Interviewer: The target is an arsenical resistance operon repressor from Actinomycetes, and the binder is a nanobody.

The target sequence is: MSAIAREQSTEGTQAMASGQECCSLSAGPLSSADAERSASMFKALGDPMRLRLLSHVAAQGCESVCACDLTEPLGISQPTVSHHMKRLVEAGLIVREQRGRWAHYSVVPEAFARLRQVLDLR

The starting nanobody is: EVQLVESGGGLVQPGRSLTLSCAASGFTFRRYSMGWYRQAPGKQRELVAAVKSGWTEYADSVKGRFTISRDNAKNSIYLQMNSLRPEDTALYYCAREDNYLDDDNIVWGQGTQVTVSS

Structure prediction before any mutation:
């Protein structure tokens, strides 16, 4: 029995699972520029407290949220809220508006649409 | 009807402490920024302290001596005034402030007099 050693060719590989196909990224591979833009947003979200803060702002839909309403639900201090919100603003995920005495925040819908597109597996 | 009723004012010696209270009714208390203002004779009314949902702001002249607090269950705010000085003598007003671009105007209480005299 002679074993024919076949040279490994990089030919197309097919998915072998019948009955269920593998998911793929619907937008395809990211460009370098898209990766840089998206990475800054993901770095800002890479903190459990910032993610929770963002979720409280986003849960109000189009309405803005007073920073003062974020301390009690999360059990964190006023300076801590201000610090995290600054990071989210710098990443372009939320916008800040001073309304008299208290700052208010609202989501940037286009930033969220970008994040969804980057992670869209079908 | 919105009502703000202050209490706790009085005559005290310099260096002593006093606690002001304001009971509020007629609105959804936790939605609003609340504050203490004061007006000395011949002067403009000025912010002393404000609070919304645990966030606070103080006038520079009282920072470190005065503490505002809020009890949403009792619809009340308080002003703890420590190390009182003669220049703290004023009529002190509880205020309901506007939270945002709602149409609500500031609502004032009747005021409670604080006099600091040796």
């Amino acid at each position: 029995m002679s074993a024919i050693a076949r040279e490994q060719s990089t030919e197309g590989t097919q998915a072998m699972a019948s009955g269920q196909e593998c998911c793929s990224l619907s937008a395809g591979p990211l460009s370098s520029a898209d990766a840089e833009r998206s990475a800054s947003m993901f770095k800002a979200l890479g903190d459990p407290m910032r993610l929770r803060l963002l979720s409280h702002v986003a849960a109000q839909g189009c309405e803005s949220v007073c920073a003062c309403d974020l301390t009690e639900p999360l059990g964190i201090s006023q300076p801590t809220v201000s610090h995290h919100m600054k990071r989210l603003v710098e990443a372009g995920l939320i916008v800040r508006e001073q309304r008299g005495r208290w700052a208010h925040y609202s989501v940037v819908p286009e930033a969220f649409a970008r994040l969804r597109q980057v992670l869209d597996l079908r | 009807e919105v009502q703000l009723v202050e209490s706790g004012g009085g005559l005290v010696q310099p260096g002593r402490s006093l606690t002001l209270s304001c009971a509020a009714s007629g609105f959804t208390f936790r939605r609003y920024s609340m504050g203490w203002y004061r007006q000395a004779p011949g002067k403009q009314r000025e912010l002393v302290a404000a609070v919304k949902s645990g966030w606070t702001e103080y006038a520079d002249s009282v920072k470190g001596r005065f503490t505002i607090s809020r009890d949403n269950a009792k619809n009340s705010i308080y002003l703890q005034m420590n190390s009182l000085r003669p220049e703290d003598t004023a009529l002190y007003y509880c205020a309901r402030e506007d939270n945002y671009l709602d149409d609500d105007n500031i609502v004032w209480g009747q005021g409670t007099q604080v006099t600091v005299s040796s």

Which part of the target are we looking at?

Designer: The site combines helical residues, including Ala67, Cys68, Thr71, Gln78 and Val81, with a stretch of strand and loop from Arg99 to His104. Both chains are numbered sequentially, so nanobody positions follow no antibody scheme. Every structure and binding outcome here is computed rather than measured.

Interviewer: The starting nanobody is our baseline. What does Trp55Asp, in its CDR2 loop, do?

Designer: It is predicted to weaken binding. A large aromatic side chain becomes a small, negatively charged one. Neither this candidate nor the baseline can be placed reliably on the target, so no particular contact accounts for the drop.

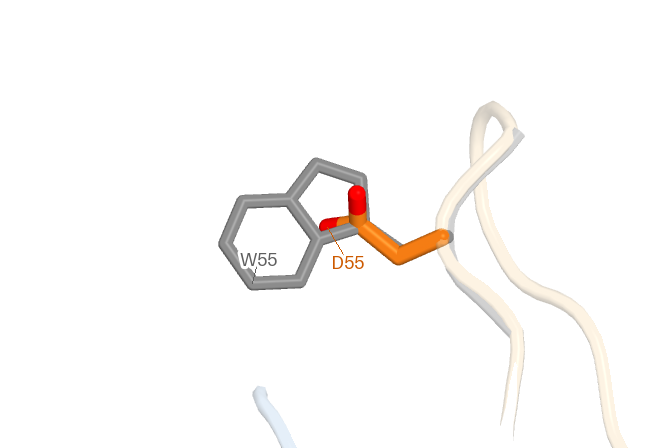
Trp55Asp, with the old binder laid onto the new pose, shows the old side chain in gray and the new in orange, with no target residue (blue in close-ups) near enough to draw. These views use one predicted model apiece and draw its polar contacts as dashes; the discussion ignores those that don't recur across predictions.

Interviewer: And Lys52Trp, in the same loop?

Designer: That substitution is also expected to weaken binding. It trades a flexible, positive side chain for a bulky ring system, but the complex remains too uncertain to say why that hurts.

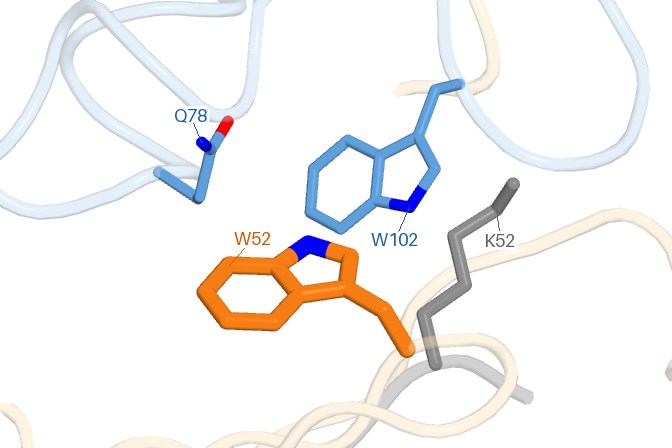
Lys52Trp is shown with target Gln78 and Trp102, the old binder laid onto the new pose.

Interviewer: How does Ser33Tyr, in CDR1, fare?

Designer: Predicted binding weakens. Tyrosine keeps a hydroxyl but carries it much farther from the backbone. Without a dependable pose, I cannot tell whether that reach is the problem.

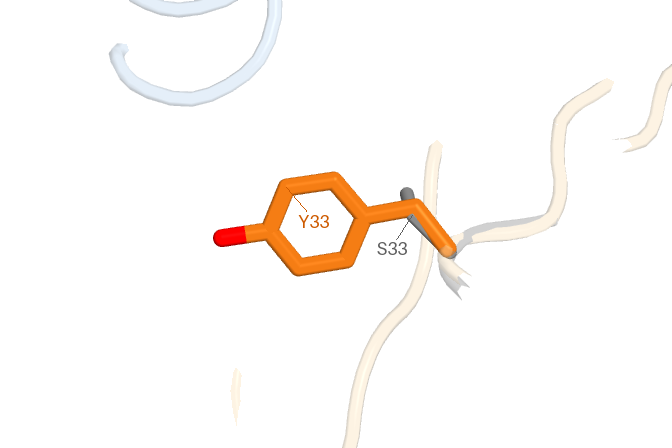
Ser33Tyr is shown with the old binder laid onto the new pose and no target residue in range.

Interviewer: What about Glu97Gln, in CDR3?

Designer: This candidate is predicted to bind more weakly than the baseline. Glutamine preserves the shape while removing the charge, which suggests the charge is useful, though neither model identifies a partner for it.

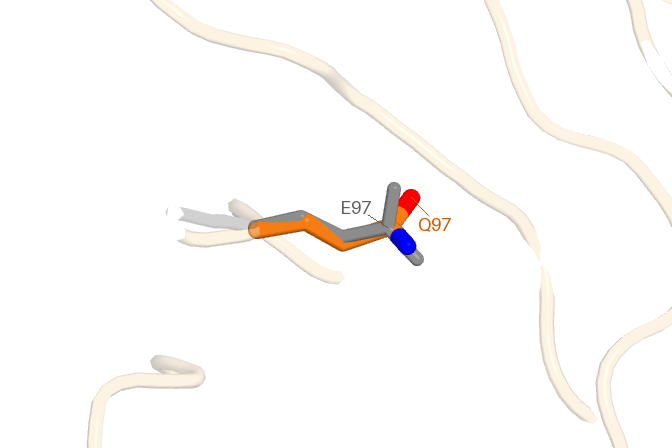
Glu97Gln is overlaid on the new pose, with no target residue close enough to draw.

Interviewer: Back in CDR2, what happens with Trp55His?

Designer: The prediction is weaker binding. Histidine offers a smaller, more polar ring than tryptophan, and the nanobody still has no well-defined position from which to read contacts.

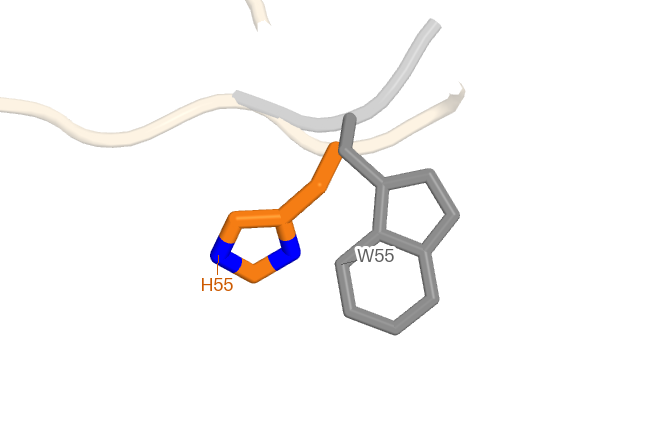
Trp55His is overlaid on the new pose, without nearby target residues.

Interviewer: And Ala50Gly, at the start of that loop?

Designer: It is modelled to weaken binding. Glycine removes a methyl group and loosens the backbone. Either could matter, but the uncertain placement leaves the cause open.

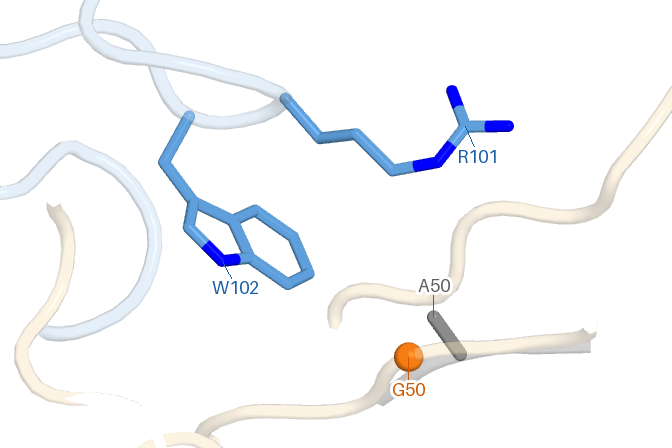
Ala50Gly is shown with target Arg101 and Trp102.

Interviewer: What does Glu97Trp do in CDR3?

Designer: It weakens predicted binding, so the starting nanobody remains the baseline. Like glutamine, tryptophan removes the negative charge, and it adds bulk as well. Again there are no trustworthy contacts to compare.

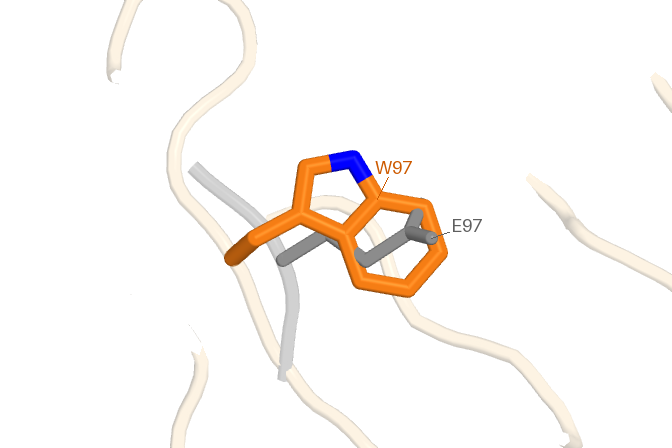
Glu97Trp is overlaid on the new pose, with no target residue within drawing distance.

Interviewer: How about Trp55Phe, in CDR2?

Designer: That is predicted to strengthen binding greatly, and it becomes the baseline. Where the tryptophan version has no settled placement, this one docks clearly, with Phe55 nestled against target Ala67, Cys68, Thr71, Gln78, Val81 and Trp102. One ring thus touches both the helical part of the site and the strand. My inference is that this pocket suits a compact, nonpolar ring, with tryptophan too large and histidine and aspartate too polar.

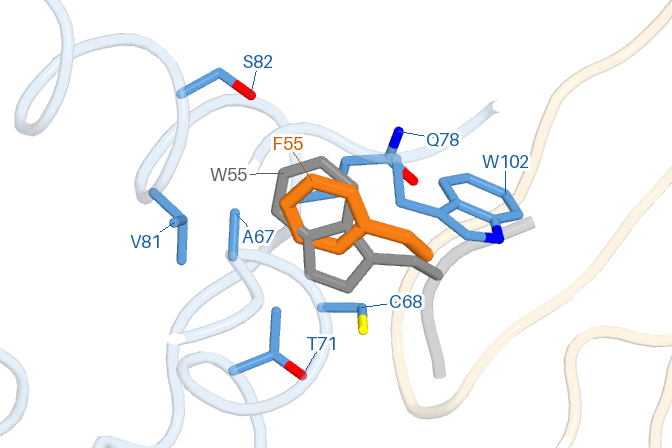
Trp55Phe is shown among target Ala67, Cys68, Thr71, Gln78, Val81, Ser82 and Trp102.

Interviewer: From that baseline, what does Phe55Ile do?

Designer: Binding is predicted to weaken sharply. The well-defined pose disappears, and with it any evidence of the contacts phenylalanine makes. Isoleucine is hydrophobic too, so that property alone seems insufficient. Its shorter, branched shape probably cannot fill the space as a flat ring does.

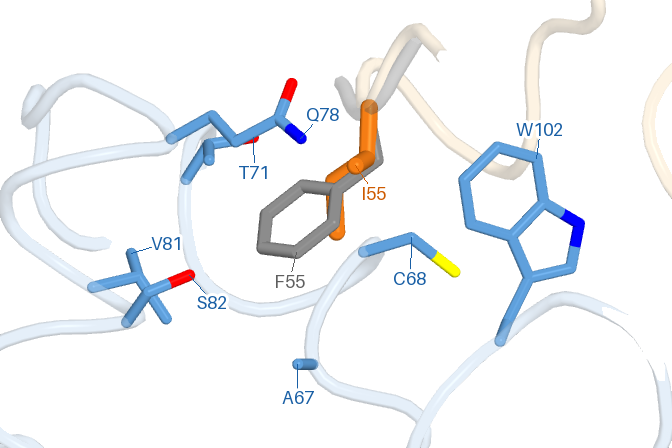
Phe55Ile is laid onto the earlier pose, among target residues including Cys68, Val81 and Trp102.

Interviewer: And Ala50Val, also in CDR2?

Designer: It is expected to weaken binding by a wide margin. Ala50 sits against target Arg101 and Trp102, whereas the valine candidate cannot be positioned with confidence. Two extra methyl groups may crowd that spot. Since glycine also does worse, albeit on the earlier baseline, alanine may be about the size that fits.

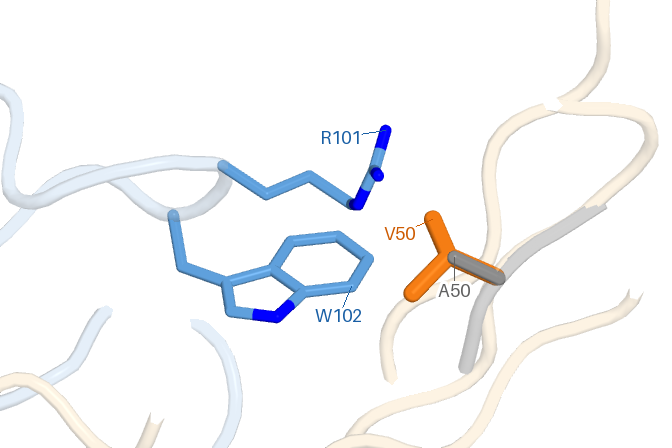
Ala50Val is laid onto the earlier pose beside target Arg101 and Trp102.

Interviewer: What comes of Phe55Ala?

Designer: Predicted binding is far weaker. A lone methyl replaces the ring that spans the pocket, and the docking becomes uncertain. Alanine presumably leaves most of that space empty, which supports reading Phe55 as an anchor.

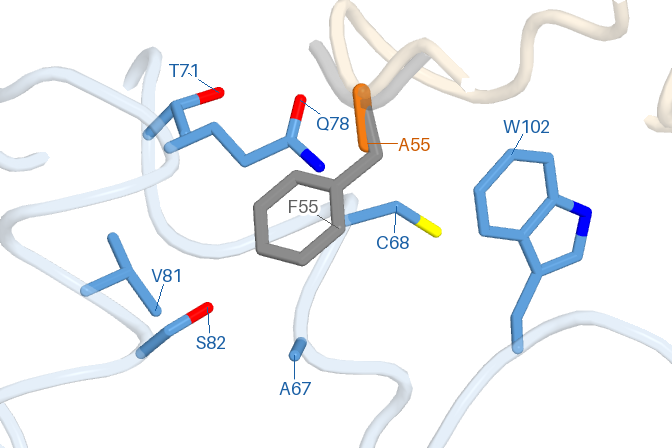
Phe55Ala is laid onto the earlier pose, among target residues including Ala67, Thr71, Gln78 and Trp102.

Interviewer: What about Ser53Gly, a little earlier in CDR2?

Designer: This substitution is predicted to strengthen binding, and it joins Phe55 in the baseline. Ser53 rests against target Cys68 and hydrogen-bonds to target Asp69, while glycine only grazes Cys68. The contacts therefore do not explain the gain. Glycine allows backbone angles that other residues resist, so it may let the loop settle with less strain. A hydrogen bond in a model is not always worth preserving.

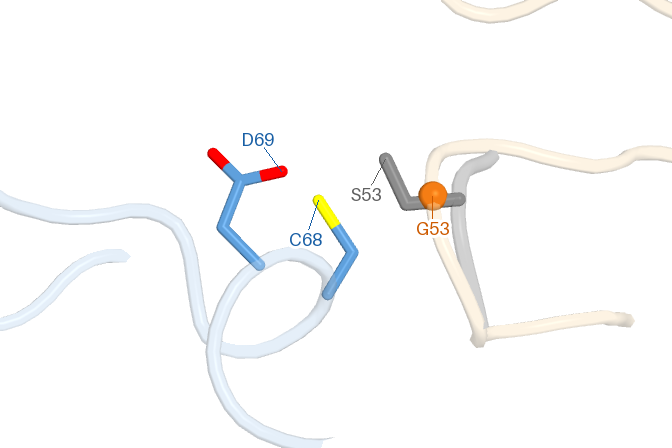
Ser53Gly is shown with target Cys68 and Asp69.

Interviewer: Next door, how does Lys52Leu compare?

Designer: It is predicted to weaken binding severely. Lys52 lies against target Cys68 and Trp102, and with leucine there is no reliable pose. Lysine has a long, slender hydrocarbon stem that can pack while its charged tip stays in water. Leucine and the earlier tryptophan both lack that combination, which may be why neither serves.

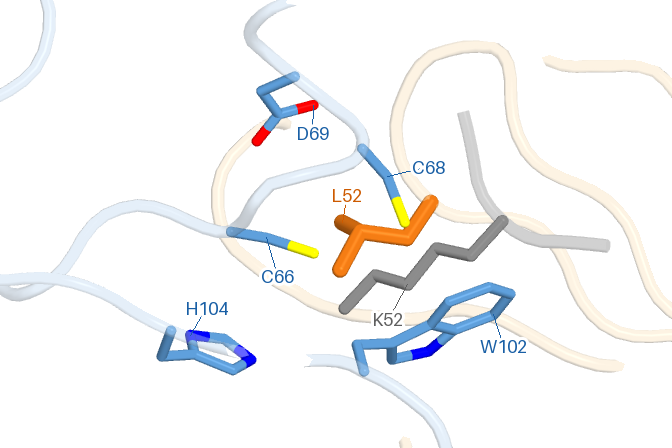
Lys52Leu is shown with target Cys66, Cys68, Asp69, Trp102 and His104.

Interviewer: And Ser33Glu, in CDR1?

Designer: Modelled binding weakens greatly. Serine touches target Trp102 and hydrogen-bonds to it. Glutamate keeps both interactions and adds a salt bridge to target Arg101, so the contacts alone do not account for the loss. Perhaps fitting a longer side chain and stripping water from its charge costs more than the bridge returns. A preference for small residues here would also fit the tyrosine result.

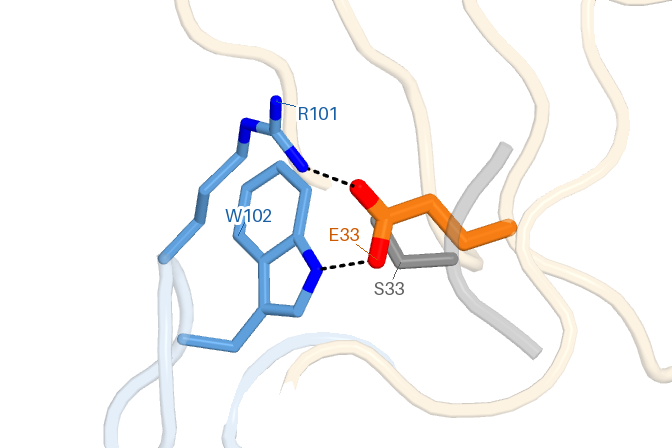
Ser33Glu is shown with target Arg101 and Trp102.

Interviewer: What does Asn99Glu do in CDR3?

Designer: It is predicted to strengthen binding and is carried into the baseline. The nanobody's Asn99 has no consistent partner, but Glu99 lies against the target's Arg99 and forms a salt bridge with it. Nanobody Glu97 and Leu101 also gain packing against target Arg101. The likely reading is that pairing opposite charges helps seat the loop along this positive stretch of the target.

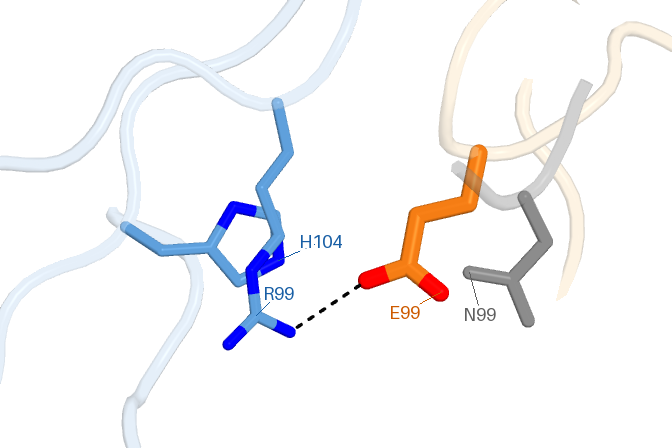
Asn99Glu is shown with target Arg99 and His104.

Interviewer: How does Glu97Trp fare on this baseline?

Designer: Here it is expected to weaken binding drastically. Glu97 both packs against target Arg101 and forms a salt bridge with it, while the tryptophan candidate has no clear placement. Tryptophan can stack on arginine in principle, but it cannot supply an opposite charge. Losing that charge would fit the earlier glutamine and tryptophan results too.

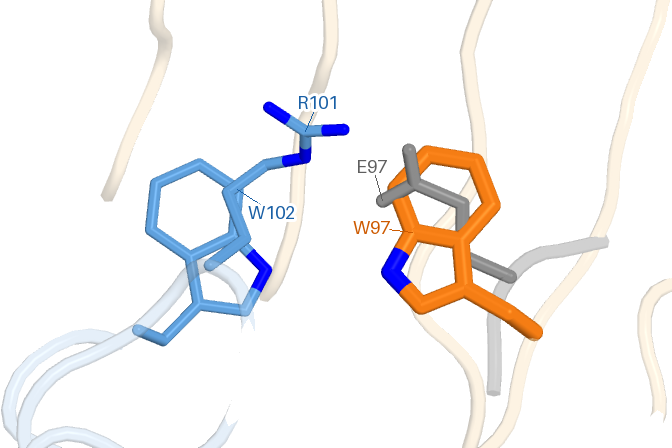
Glu97Trp is laid onto the earlier pose beside target Arg101 and Trp102.

Interviewer: Which candidate is best overall?

Designer: Trp55Phe + Ser53Gly + Asn99Glu. It is predicted to bind far more strongly than the starting nanobody, with a confidently modelled interface.

Its sequence is: EVQLVESGGGLVQPGRSLTLSCAASGFTFRRYSMGWYRQAPGKQRELVAAVKGGFTEYADSVKGRFTISRDNAKNSIYLQMNSLRPEDTALYYCAREDEYLDDDNIVWGQGTQVTVSS

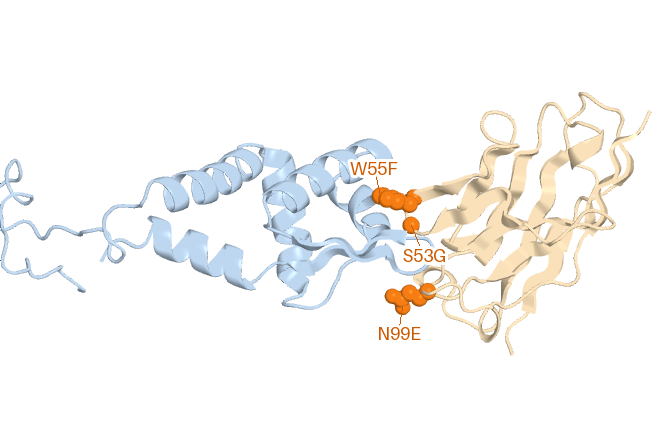
The whole final complex shows the target in pale blue and the binder in pale orange, with side chains that differ from the start as orange spheres.

Interviewer: So what does this target want from a binder?

Designer: The predictions favor phenylalanine at nanobody position 55, between the target's helical residues and its Trp102. They prefer glycine at 53, in a loop where nanobody Gly54 makes a backbone-to-backbone hydrogen bond with target Cys68, and nanobody Thr56 makes a backbone hydrogen bond to target Gln78. Around target Trp102, they favor the nanobody's small Ser33 and Ala50 and its long, flexible Lys52.

They also favor well-placed acids facing the target's arginines. Nanobody Glu57 and Glu97 pair with target Arg101, which is further held by a hydrogen bond from framework Tyr37 and packing from framework Leu47. Nanobody Glu99 pairs with target Arg99, with nanobody Tyr100 packed alongside. The roles of positions never substituted rest on the modelled structure alone.

They disfavor a larger, more polar or non-aromatic residue at 55, extra bulk at 33 or 50, glycine at 50, leucine or tryptophan at 52, and loss of the charge at 97. An added acid is predicted to help at 99 and to hurt at 33, although each forms a salt bridge, so a charge appears to pay off only where its side chain also suits the surroundings.